# Tuning an antibody interface against a DUF2642 protein

The starting design was an antibody Fv modelled against a DUF2642 domain-containing protein from Syntrophomonadaceae. Its VH loops lay along a target strand and a neighbouring helix, while VL covered a largely hydrophobic strand surface.

Target: MKSNKVSLWLRDDYQMLADYMVGNRVERILSLTETHIILLMEDNVIIKFSHLEDELIFDIELPPV

Starting design: VH: EVQLQQSGPDLVKPGASVKISCKTSGYDFTRSTIHWVKQSHGKSLEWIGGILVRSGKTSYNQKFKDKATMTVDKSSSTGYMELRSLTSEDSAVYYCTRSYGWRTPFTPMNYWGQGTLVTVSS VL: DIQMTQTTSSLSASLGDRVTITCSASQGVDVSLNWYQQKPDGTVKLLIYYTDLLVSGVPSRFSGSGSGTDYSLTISNLEPEDIATYYCQQSYDLPLTFGGGTKLEIK

Modelled complex:
């Protein structure tokens, strides 16, 4: 059960997700399966959405600099 | 500049423990995963485990679950790996690496430390 | 565990050659396949991630391809600084696993 503690971390991560997605364009869909989608954005940020343990989770990968 | 600076090298006796440090700089340490990788005798690389810095959640390769303990110190931006009950089979170079994912351990290892040679002498 | 296999452990080629290093997985790893370069001094760098994405600053002569269980790294114009051992690594499932490496030497 990922109740209040996960929700607090999700709020911080939601702001970061919005910072990288809103106003940005998808360059390529790297993978699309029944359990995840991996997006390459035009600024080389990678955003992954996955279904894990009955939850939708996401992760953000910044390009190596 | 992103940097991972490892401690060592270490010469240790069988049965002892060693704790390797991995000091990071140049990025938000809490938005990363620290991985540890073993390389025996210039051979293949073995993933020991990874620790999601923000949550402290660890994932261990089952082979190393009873050998290694990973921790982090957020205040010093430093990761640690302790190897216990050392034997000659533990003599190797150990790398710390970093990936930018902080919610899962599946992100690429995009920065590597210089490696730490651990030698277990008889 | 997903086993990663690089059947060629050592490979010699001439400067300017096109070199291809292969890697196979015991089960599908989707796009989650990375390539690392380890120089003789032990320095390790990520070259390619998600099968075919080049890390910024990696020369364009490096490229990656593959799908399912079969992947490759290609160097289109071999240069002296490319002397290294190359490892594939899957990030699809835990434990994360590496291939055995392919040592590239220049004649």
């Amino acid at each position: 059960m990922k109740s209040n503690k996960v929700s607090l971390w999700l709020r911080d991560d939601y702001q970061m997700l919005a910072d990288y997605m809103v106003g940005n364009r998808v360059e390529r869909i790297l993978s699309l399966t029944e359990t995840h989608i991996i997006l390459l954005m035009e600024d080389n940020v990678i955003i992954k959405f996955s279904h894990l343990e009955d939850e939708l989770i996401f992760d953000i990968e910044l390009p190596p600099v | 500049e992103v940097q991972l600076q490892q401690s060592g090298p270490d010469l240790v006796k069988p049965g002892a423990s060693v704790k390797i440090s991995c000091k990071t700089s140049g990025y938000d340490f809490t938005r990363s995963t620290i991985h540890w990788v073993k390389q025996s005798h210039g051979k293949s690389l073995e993933w020991i485990g990874g620790i999601l810095v923000r949550s402290g959640k660890t994932s261990y390769n089952q082979k190393f679950k009873d050998k290694a303990t990973m921790t982090v110190d957020k205040s010093s931006s430093t990761g640690y790996m302790e190897l216990r009950s050392l034997t000659s089979e533990d003599s190797a170079v150990y790398y710390c690496t970093r990936s930018y994912g902080w919610r899962t351990p599946f992100t690429p290892m995009n920065y590597w430390g210089q490696g730490t040679l651990v030698t277990v002498s008889s | 565990d997903i086993q990663m296999t690089q059947t060629t452990s050592s490979l010699s080629a001439s400067l300017g050659d096109r070199v291809t290093i292969t890697c196979s997985a015991s089960q599908g790893v989707d796009v989650s396949l990375n390539w690392y370069q380890q120089k003789p001094d032990g320095t390790v760098k990520l070259l390619i991630y998600y099968t075919d994405l080049l890390v910024s600053g990696v020369p364009s002569r490096f490229s990656g391809s593959g799908s399912g269980t079969d992947y490759s790294l290609t160097i289109s114009n071999l240069e002296p600084e490319d002397i290294a051992t190359y490892y594939c690594q899957q990030s699809y499932d835990l434990p994360l696993t590496f291939g055995g490496g392919t040592k590239l030497e220049i004649k």

All structures were computer models, and all binding effects were predicted from them rather than measured. Numbering is sequential along each chain, not by an antibody scheme. Binder residues carry the label VH or VL, and unlabelled residues belong to the target.

In CDR-H3, VH Trp102 and VH Arg103 bridged the helix at Asp13 and the strand running from Phe58 to Glu61, where VH Thr104 and VH Thr107 also sat. VH Arg54 paired with Asp12 and Asp13. On the other side, VL Tyr49, VL Tyr50 and VL Leu53 together covered Leu30, Ile38, Leu40 and Ile46, flanked by polar contacts from VL Asp30 and VL Asp52. Each round tested one mutation against the parent, the best design up to that point.

## The strand surface and the helix

Round 1 tested VL L53Q, which was predicted to impair binding severely. This CDR-L2 leucine had rested against Leu40, and with glutamine the complex could not be modelled with confidence. A polar amide was probably a poor partner for an aliphatic surface, which offers nothing to replace its hydrogen bonds to water.

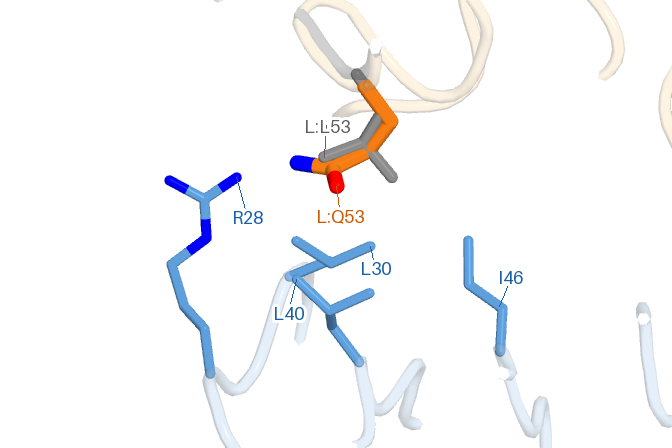
VL L53Q near Arg28, Leu30, Leu40 and Ile46, with the old side chain gray, the new one orange and target residues blue. These views use one predicted model apiece and draw its polar contacts as dashes; some don't hold up in repeat predictions, and the text doesn't count them.

In round 2, VH T107Q left predicted binding about the same. Glutamine kept the threonine's packing against Glu61 and added a hydrogen bond to Asp59. The cost of ordering a longer side chain may have offset that bond. Like every neutral mutation, it was not carried forward.

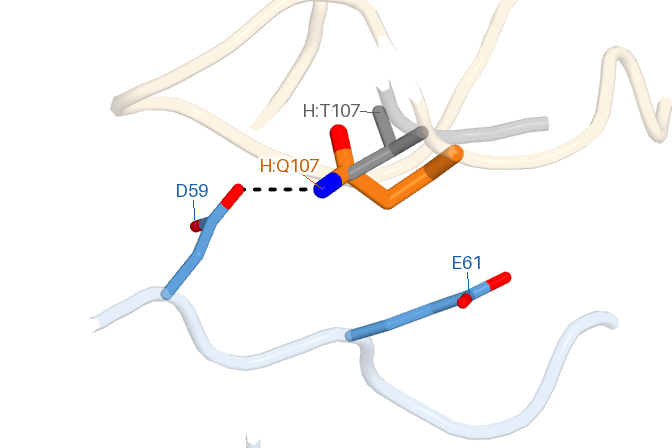
VH T107Q beside target Asp59 and Glu61.

VL D52E, in round 3, made no appreciable difference to predicted binding. Aspartate and glutamate each formed a salt bridge from CDR-L2 to Arg28, suggesting that the flexible arginine could accommodate either length of acid.

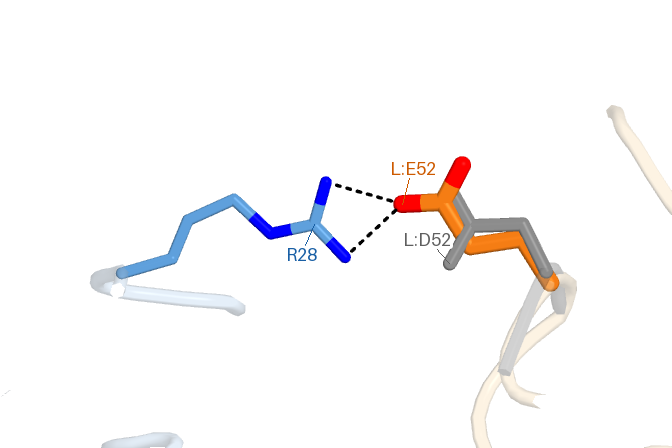
VL D52E with target Arg28.

Round 4 removed a CDR-H2 side chain with VH R54G, and predicted binding held steady. Glycine made no lasting target contact, so the salt bridges to Asp12 and Asp13 disappeared, as did the hydrogen bond from VH Trp102 to Asp13. Surface salt bridges often contribute little because water competes for the charges, which may have been the case here.

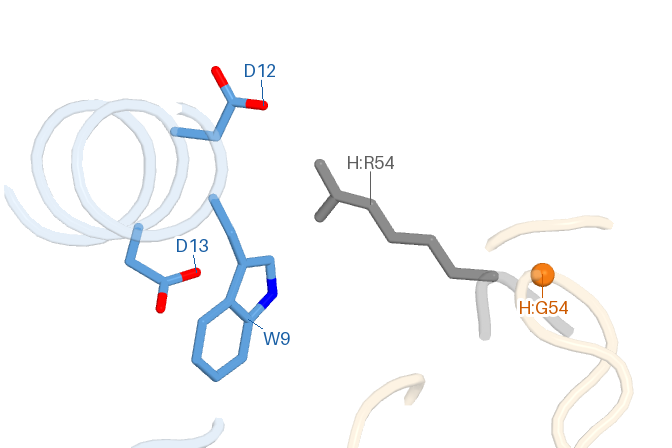
VH R54G near target Trp9, Asp12 and Asp13.

Round 5, VH W102F, was also predicted to be neutral. Phenylalanine preserved the packing against Met16 and Ile60, gave up the tryptophan's contacts with Asp13, and hydrogen-bonded to Asp59 through its backbone. Elsewhere, VL Leu53 gained contact with Leu30 while VH Arg31 left Met16. The smaller aromatic ring apparently sufficed.

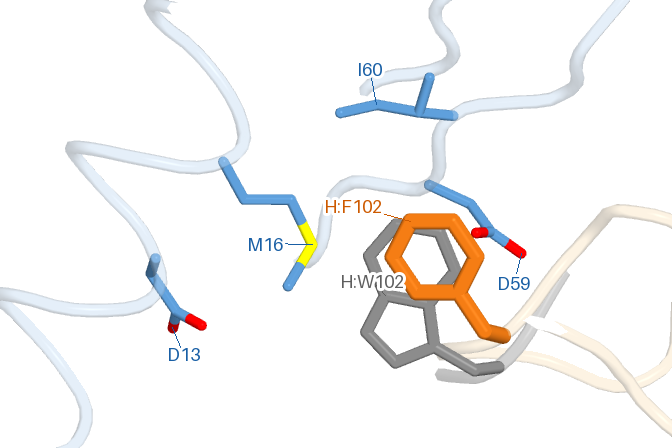
VH W102F among target Asp13, Met16, Asp59 and Ile60.

## Around Asp59 and Glu61

VH T104I was predicted to impair binding in round 6. Threonine had hydrogen-bonded to Asp59 through both backbone and side chain, whereas the isoleucine variant gave no reliable placement. Isoleucine shares threonine's branching but is larger and lacks the hydroxyl, so it plausibly left the carboxylate facing a group that could not satisfy it.

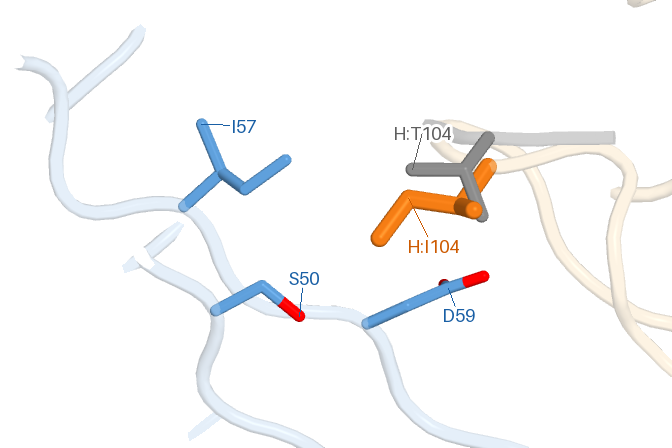
VH T104I near target Ser50, Ile57 and Asp59.

Round 7 introduced VL Y50S, for which a large loss of binding was predicted. The CDR-L2 tyrosine had lain across Leu30, Ile38, Ile46 and Glu61 while hydrogen-bonding to that glutamate. No dependable arrangement emerged with serine. Although it also carries a hydroxyl, serine was probably too short to reach Glu61 and too small to cover the hydrophobic patch.

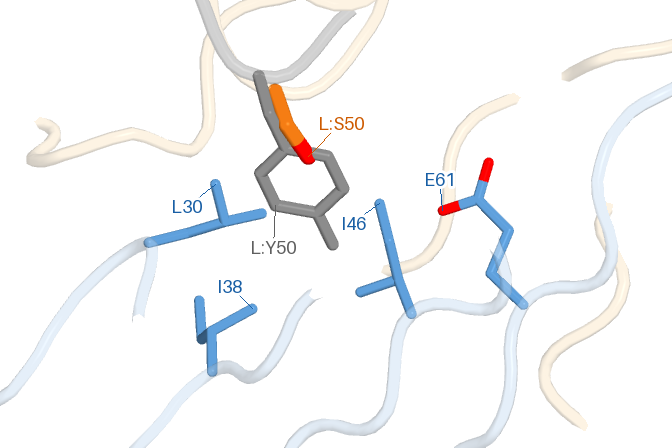
VL Y50S with target Leu30, Ile38, Ile46 and Glu61.

In round 8, VH T107R was predicted to impair binding sharply. Threonine had packed against Glu61, but the arginine complex was too uncertain for its contacts to be read. Since glutamine had been tolerated, added length alone seemed an unlikely cause. Arginine's still greater bulk, or its positive charge near Lys48, may have been responsible. Nearby acids do not guarantee that a basic residue will fit.

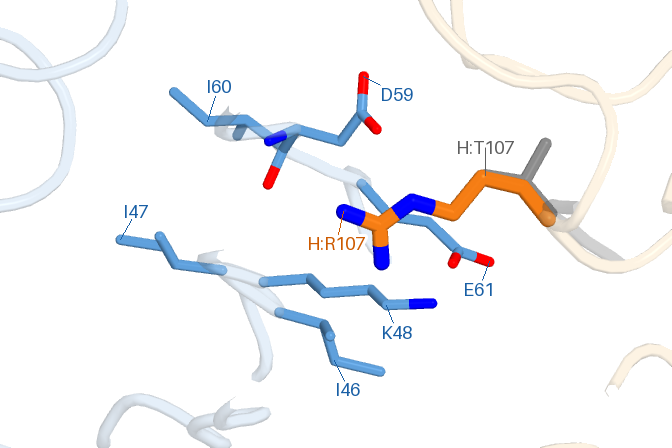
VH T107R amid target Ile46, Lys48, Asp59 and Glu61.

## The VL framework and CDR-L1

Round 9 enlarged a framework residue with VL Y49W, leaving predicted binding essentially unchanged. Tryptophan retained the tyrosine's contacts with Ile46 and Pro64 and extended to Glu61 and Pro63. There appeared to be room for the larger ring, but touching more of the target brought no evident benefit.

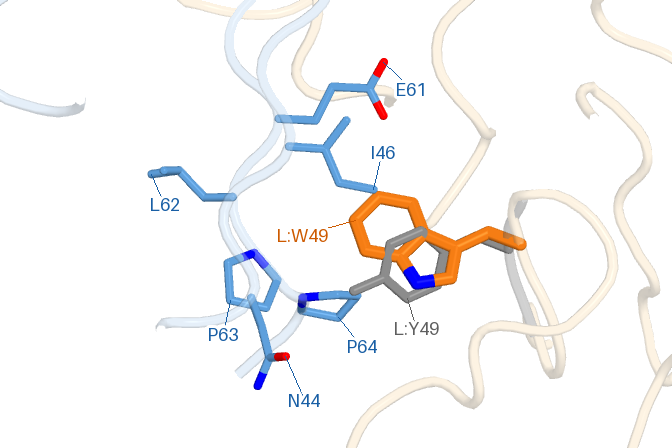
VL Y49W alongside target Ile46, Glu61, Pro63 and Pro64.

Weaker binding was predicted for VL D30I in round 10. The CDR-L1 aspartate had formed hydrogen bonds with Ser31 and His36, and the isoleucine variant could not be positioned convincingly. A hydrocarbon side chain cannot make those bonds, which suggested that this polar border of the hydrophobic patch needed a polar partner.

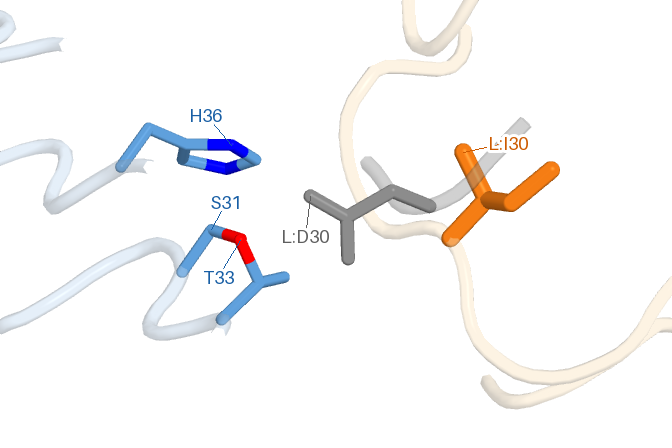
VL D30I next to target Ser31, Thr33 and His36.

## CDR-H1 and CDR-H2

VH R54Y, in round 11, was predicted neither to improve nor to impair binding. Tyrosine exchanged the salt bridges to Asp12 and Asp13 for packing against Trp9. Meanwhile, VH Tyr100 gained packing with Pro63 and a hydrogen bond to its backbone, and VH Trp102 lost its hydrogen bond to Asp13. These changes may have balanced, or each may have mattered little.

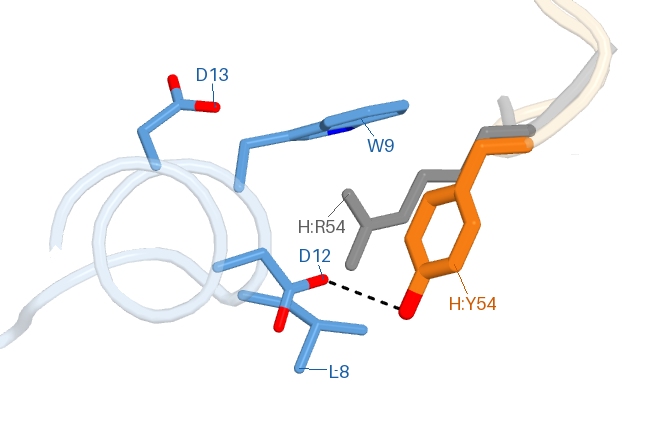
VH R54Y near target Leu8, Trp9, Asp12 and Asp13.

Round 12 tried VH Y27I, with no clear effect on predicted binding. Neither side chain at this CDR-H1 position touched the target consistently, so the mutation presumably had little to act on.

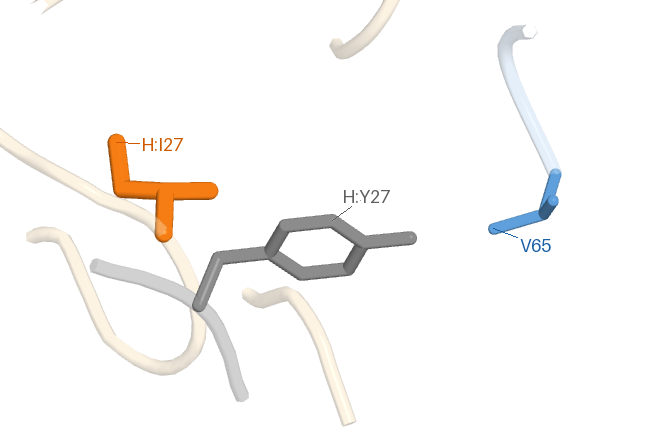
VH Y27I shown with target Val65.

Predicted binding again stayed level in round 13, with VH R54K. Lysine kept the positive charge but only grazed Asp12, without the arginine's salt bridges, and the VH Trp102 hydrogen bond to Asp13 was lost once more. With glycine, tyrosine and lysine all tolerated, this position seemed to contribute little.

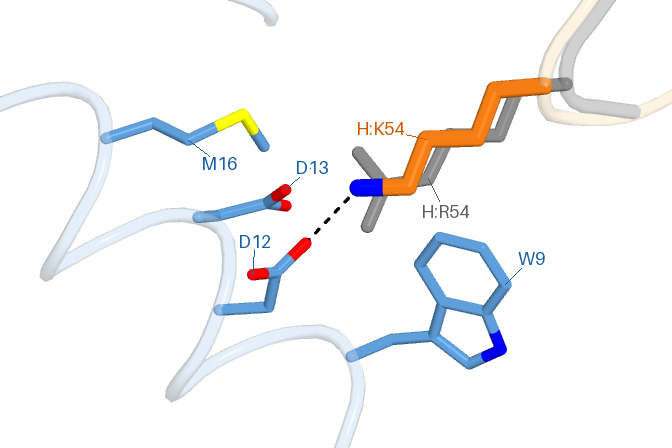
VH R54K with target Trp9, Asp12, Asp13 and Met16.

In round 14, VH R31Y roughly matched the parent in predicted binding. Both arginine and tyrosine leaned on Met16 from CDR-H1. Methionine can pack against an aliphatic stalk or an aromatic ring, and either apparently served. The starting design remained the parent.

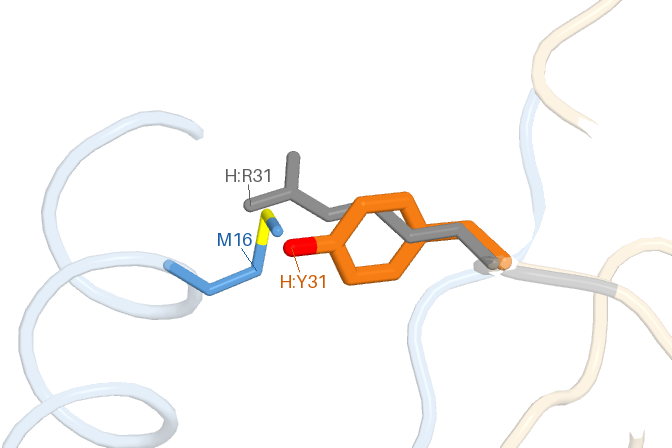
VH R31Y against target Met16.

## The target's C-terminal segment and the adjoining strands

Round 15 tested VH N110S, which was predicted to improve binding. Asparagine, near the end of CDR-H3, had only brushed Pro64 in the target's C-terminal loop, whereas serine packed against it. The shorter side chain may have let the proline ring settle closer. This variant became the parent.

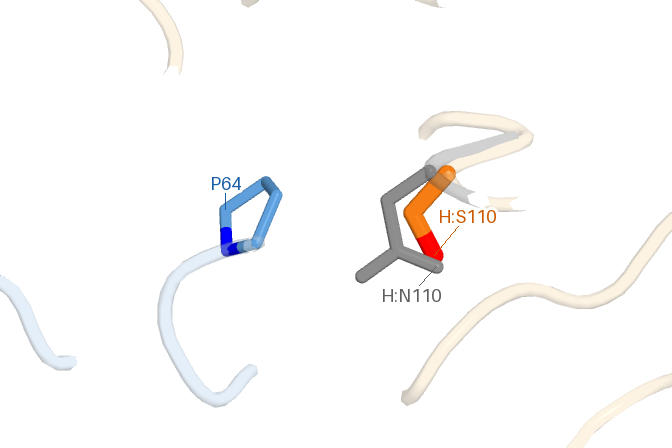
VH N110S beside target Pro64.

Round 16 repeated VL L53Q on the new parent, and it was predicted to impair binding here too, by a smaller margin than before. Leucine's packing against Leu40 gave way to glancing contacts with Arg28, Leu30 and Leu40. Farther away, VH Arg54 lost its salt bridge to Asp12, and VH Arg103 lost its packing against Asp13 and its hydrogen bond to the Phe58 backbone. Hydrophobic contact at this VL position may therefore have helped to seat the whole Fv. Leucine was retained.

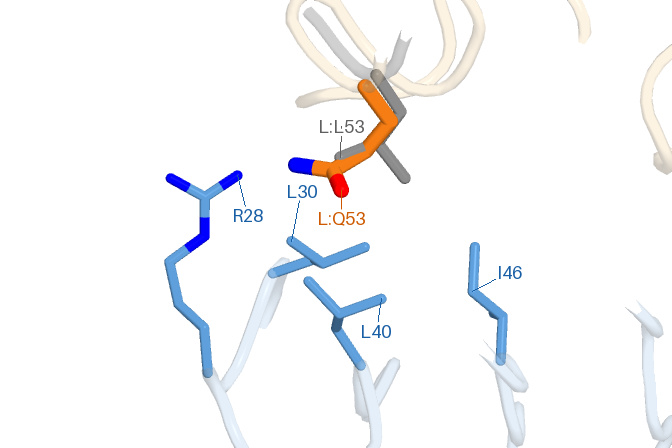
VL L53Q among target Arg28, Leu30, Leu40 and Ile46.

With VH Y100L in round 17, predicted binding improved. Leucine kept the tyrosine's packing against Leu62 and added a hydrogen bond between its own backbone and that of Leu62, although VH Tyr111 lost its bond to the Val65 backbone. A side chain can influence bonds it does not itself make: the smaller leucine probably allowed the main chains to align. The mutation joined VH N110S in the parent.

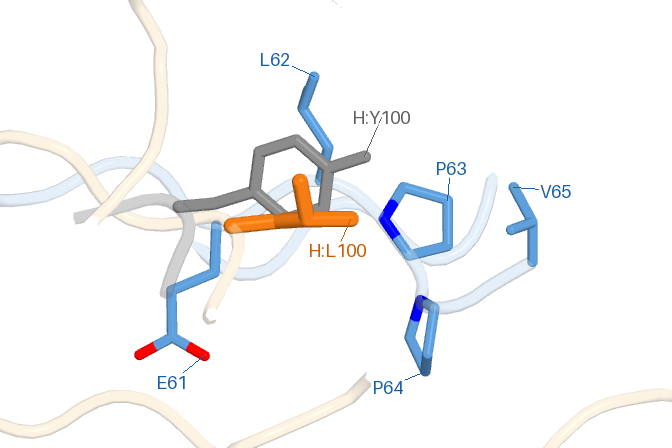
VH Y100L along the target segment from Glu61 to Val65.

VH P108T, in round 18, was predicted to improve binding further. Proline had made only marginal contact with Glu61, while threonine hydrogen-bonded to it through both backbone and side chain. VH Trp102 also gained packing against Leu62. Proline has no backbone NH, so the mutation supplied that donor along with a hydroxyl, a combination likely to suit the carboxylate. It may also have relaxed the loop. The mutation was kept.

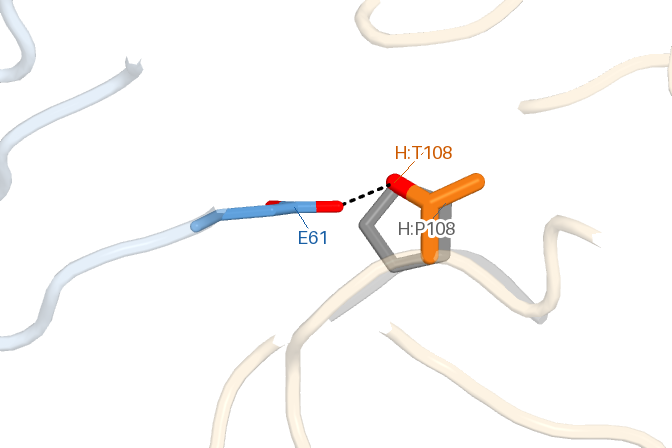
VH P108T with target Glu61.

## The interface as a whole

The best design combined VH Y100L+P108T+N110S, all in CDR-H3, with an unchanged VL. It was predicted to bind far better than the starting design, although confidence in its modelled interface was only moderate.

Final design: VH: EVQLQQSGPDLVKPGASVKISCKTSGYDFTRSTIHWVKQSHGKSLEWIGGILVRSGKTSYNQKFKDKATMTVDKSSSTGYMELRSLTSEDSAVYYCTRSLGWRTPFTTMSYWGQGTLVTVSS VL: DIQMTQTTSSLSASLGDRVTITCSASQGVDVSLNWYQQKPDGTVKLLIYYTDLLVSGVPSRFSGSGSGTDYSLTISNLEPEDIATYYCQQSYDLPLTFGGGTKLEIK

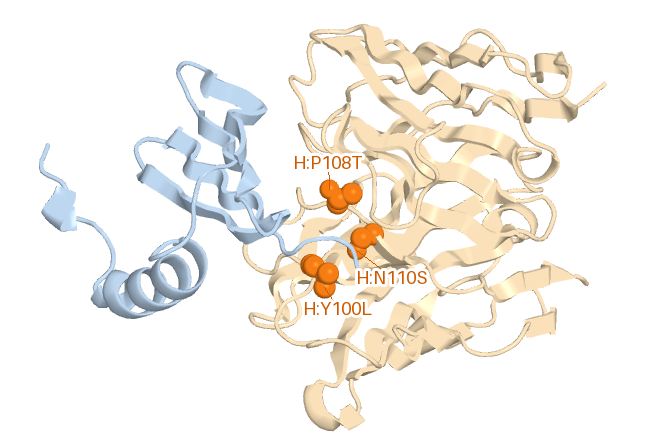
The final complex, with the target pale blue, the binder pale orange and the side chains of VH Y100L+P108T+N110S as orange spheres.

The predictions favored a CDR-H3 that followed the target's strand and C-terminal loop closely. That meant small hydrogen-bond donors at VH Thr104 and VH Thr108 for Asp59 and Glu61, an aliphatic VH Leu100 with its backbone paired to Leu62, and a compact VH Ser110 against Pro64. VH position 102 accepted either aromatic tried, and VH position 107 accepted uncharged threonine or glutamine. VH Arg103 linked Asp13 to the Phe58 backbone, but its importance was never tested.

In VL, they favored covering the hydrophobic strand surface with the ring of VL Tyr50 and the nonpolar VL Leu53, while VL Asp30 supplied a polar partner for Ser31 and His36. Either acid at VL position 52 suited Arg28.

The changes to avoid, by these predictions, were shrinking VL Tyr50, making VL Leu53 polar, replacing VL Asp30 or VH Thr104 with a hydrophobic residue, and placing arginine at VH position 107. Mutations in CDR-H1 and CDR-H2, or a larger ring at VL position 49, offered little. Modelled binding benefited most from modestly sized side chains that fitted closely along the target from Glu61 to Pro64.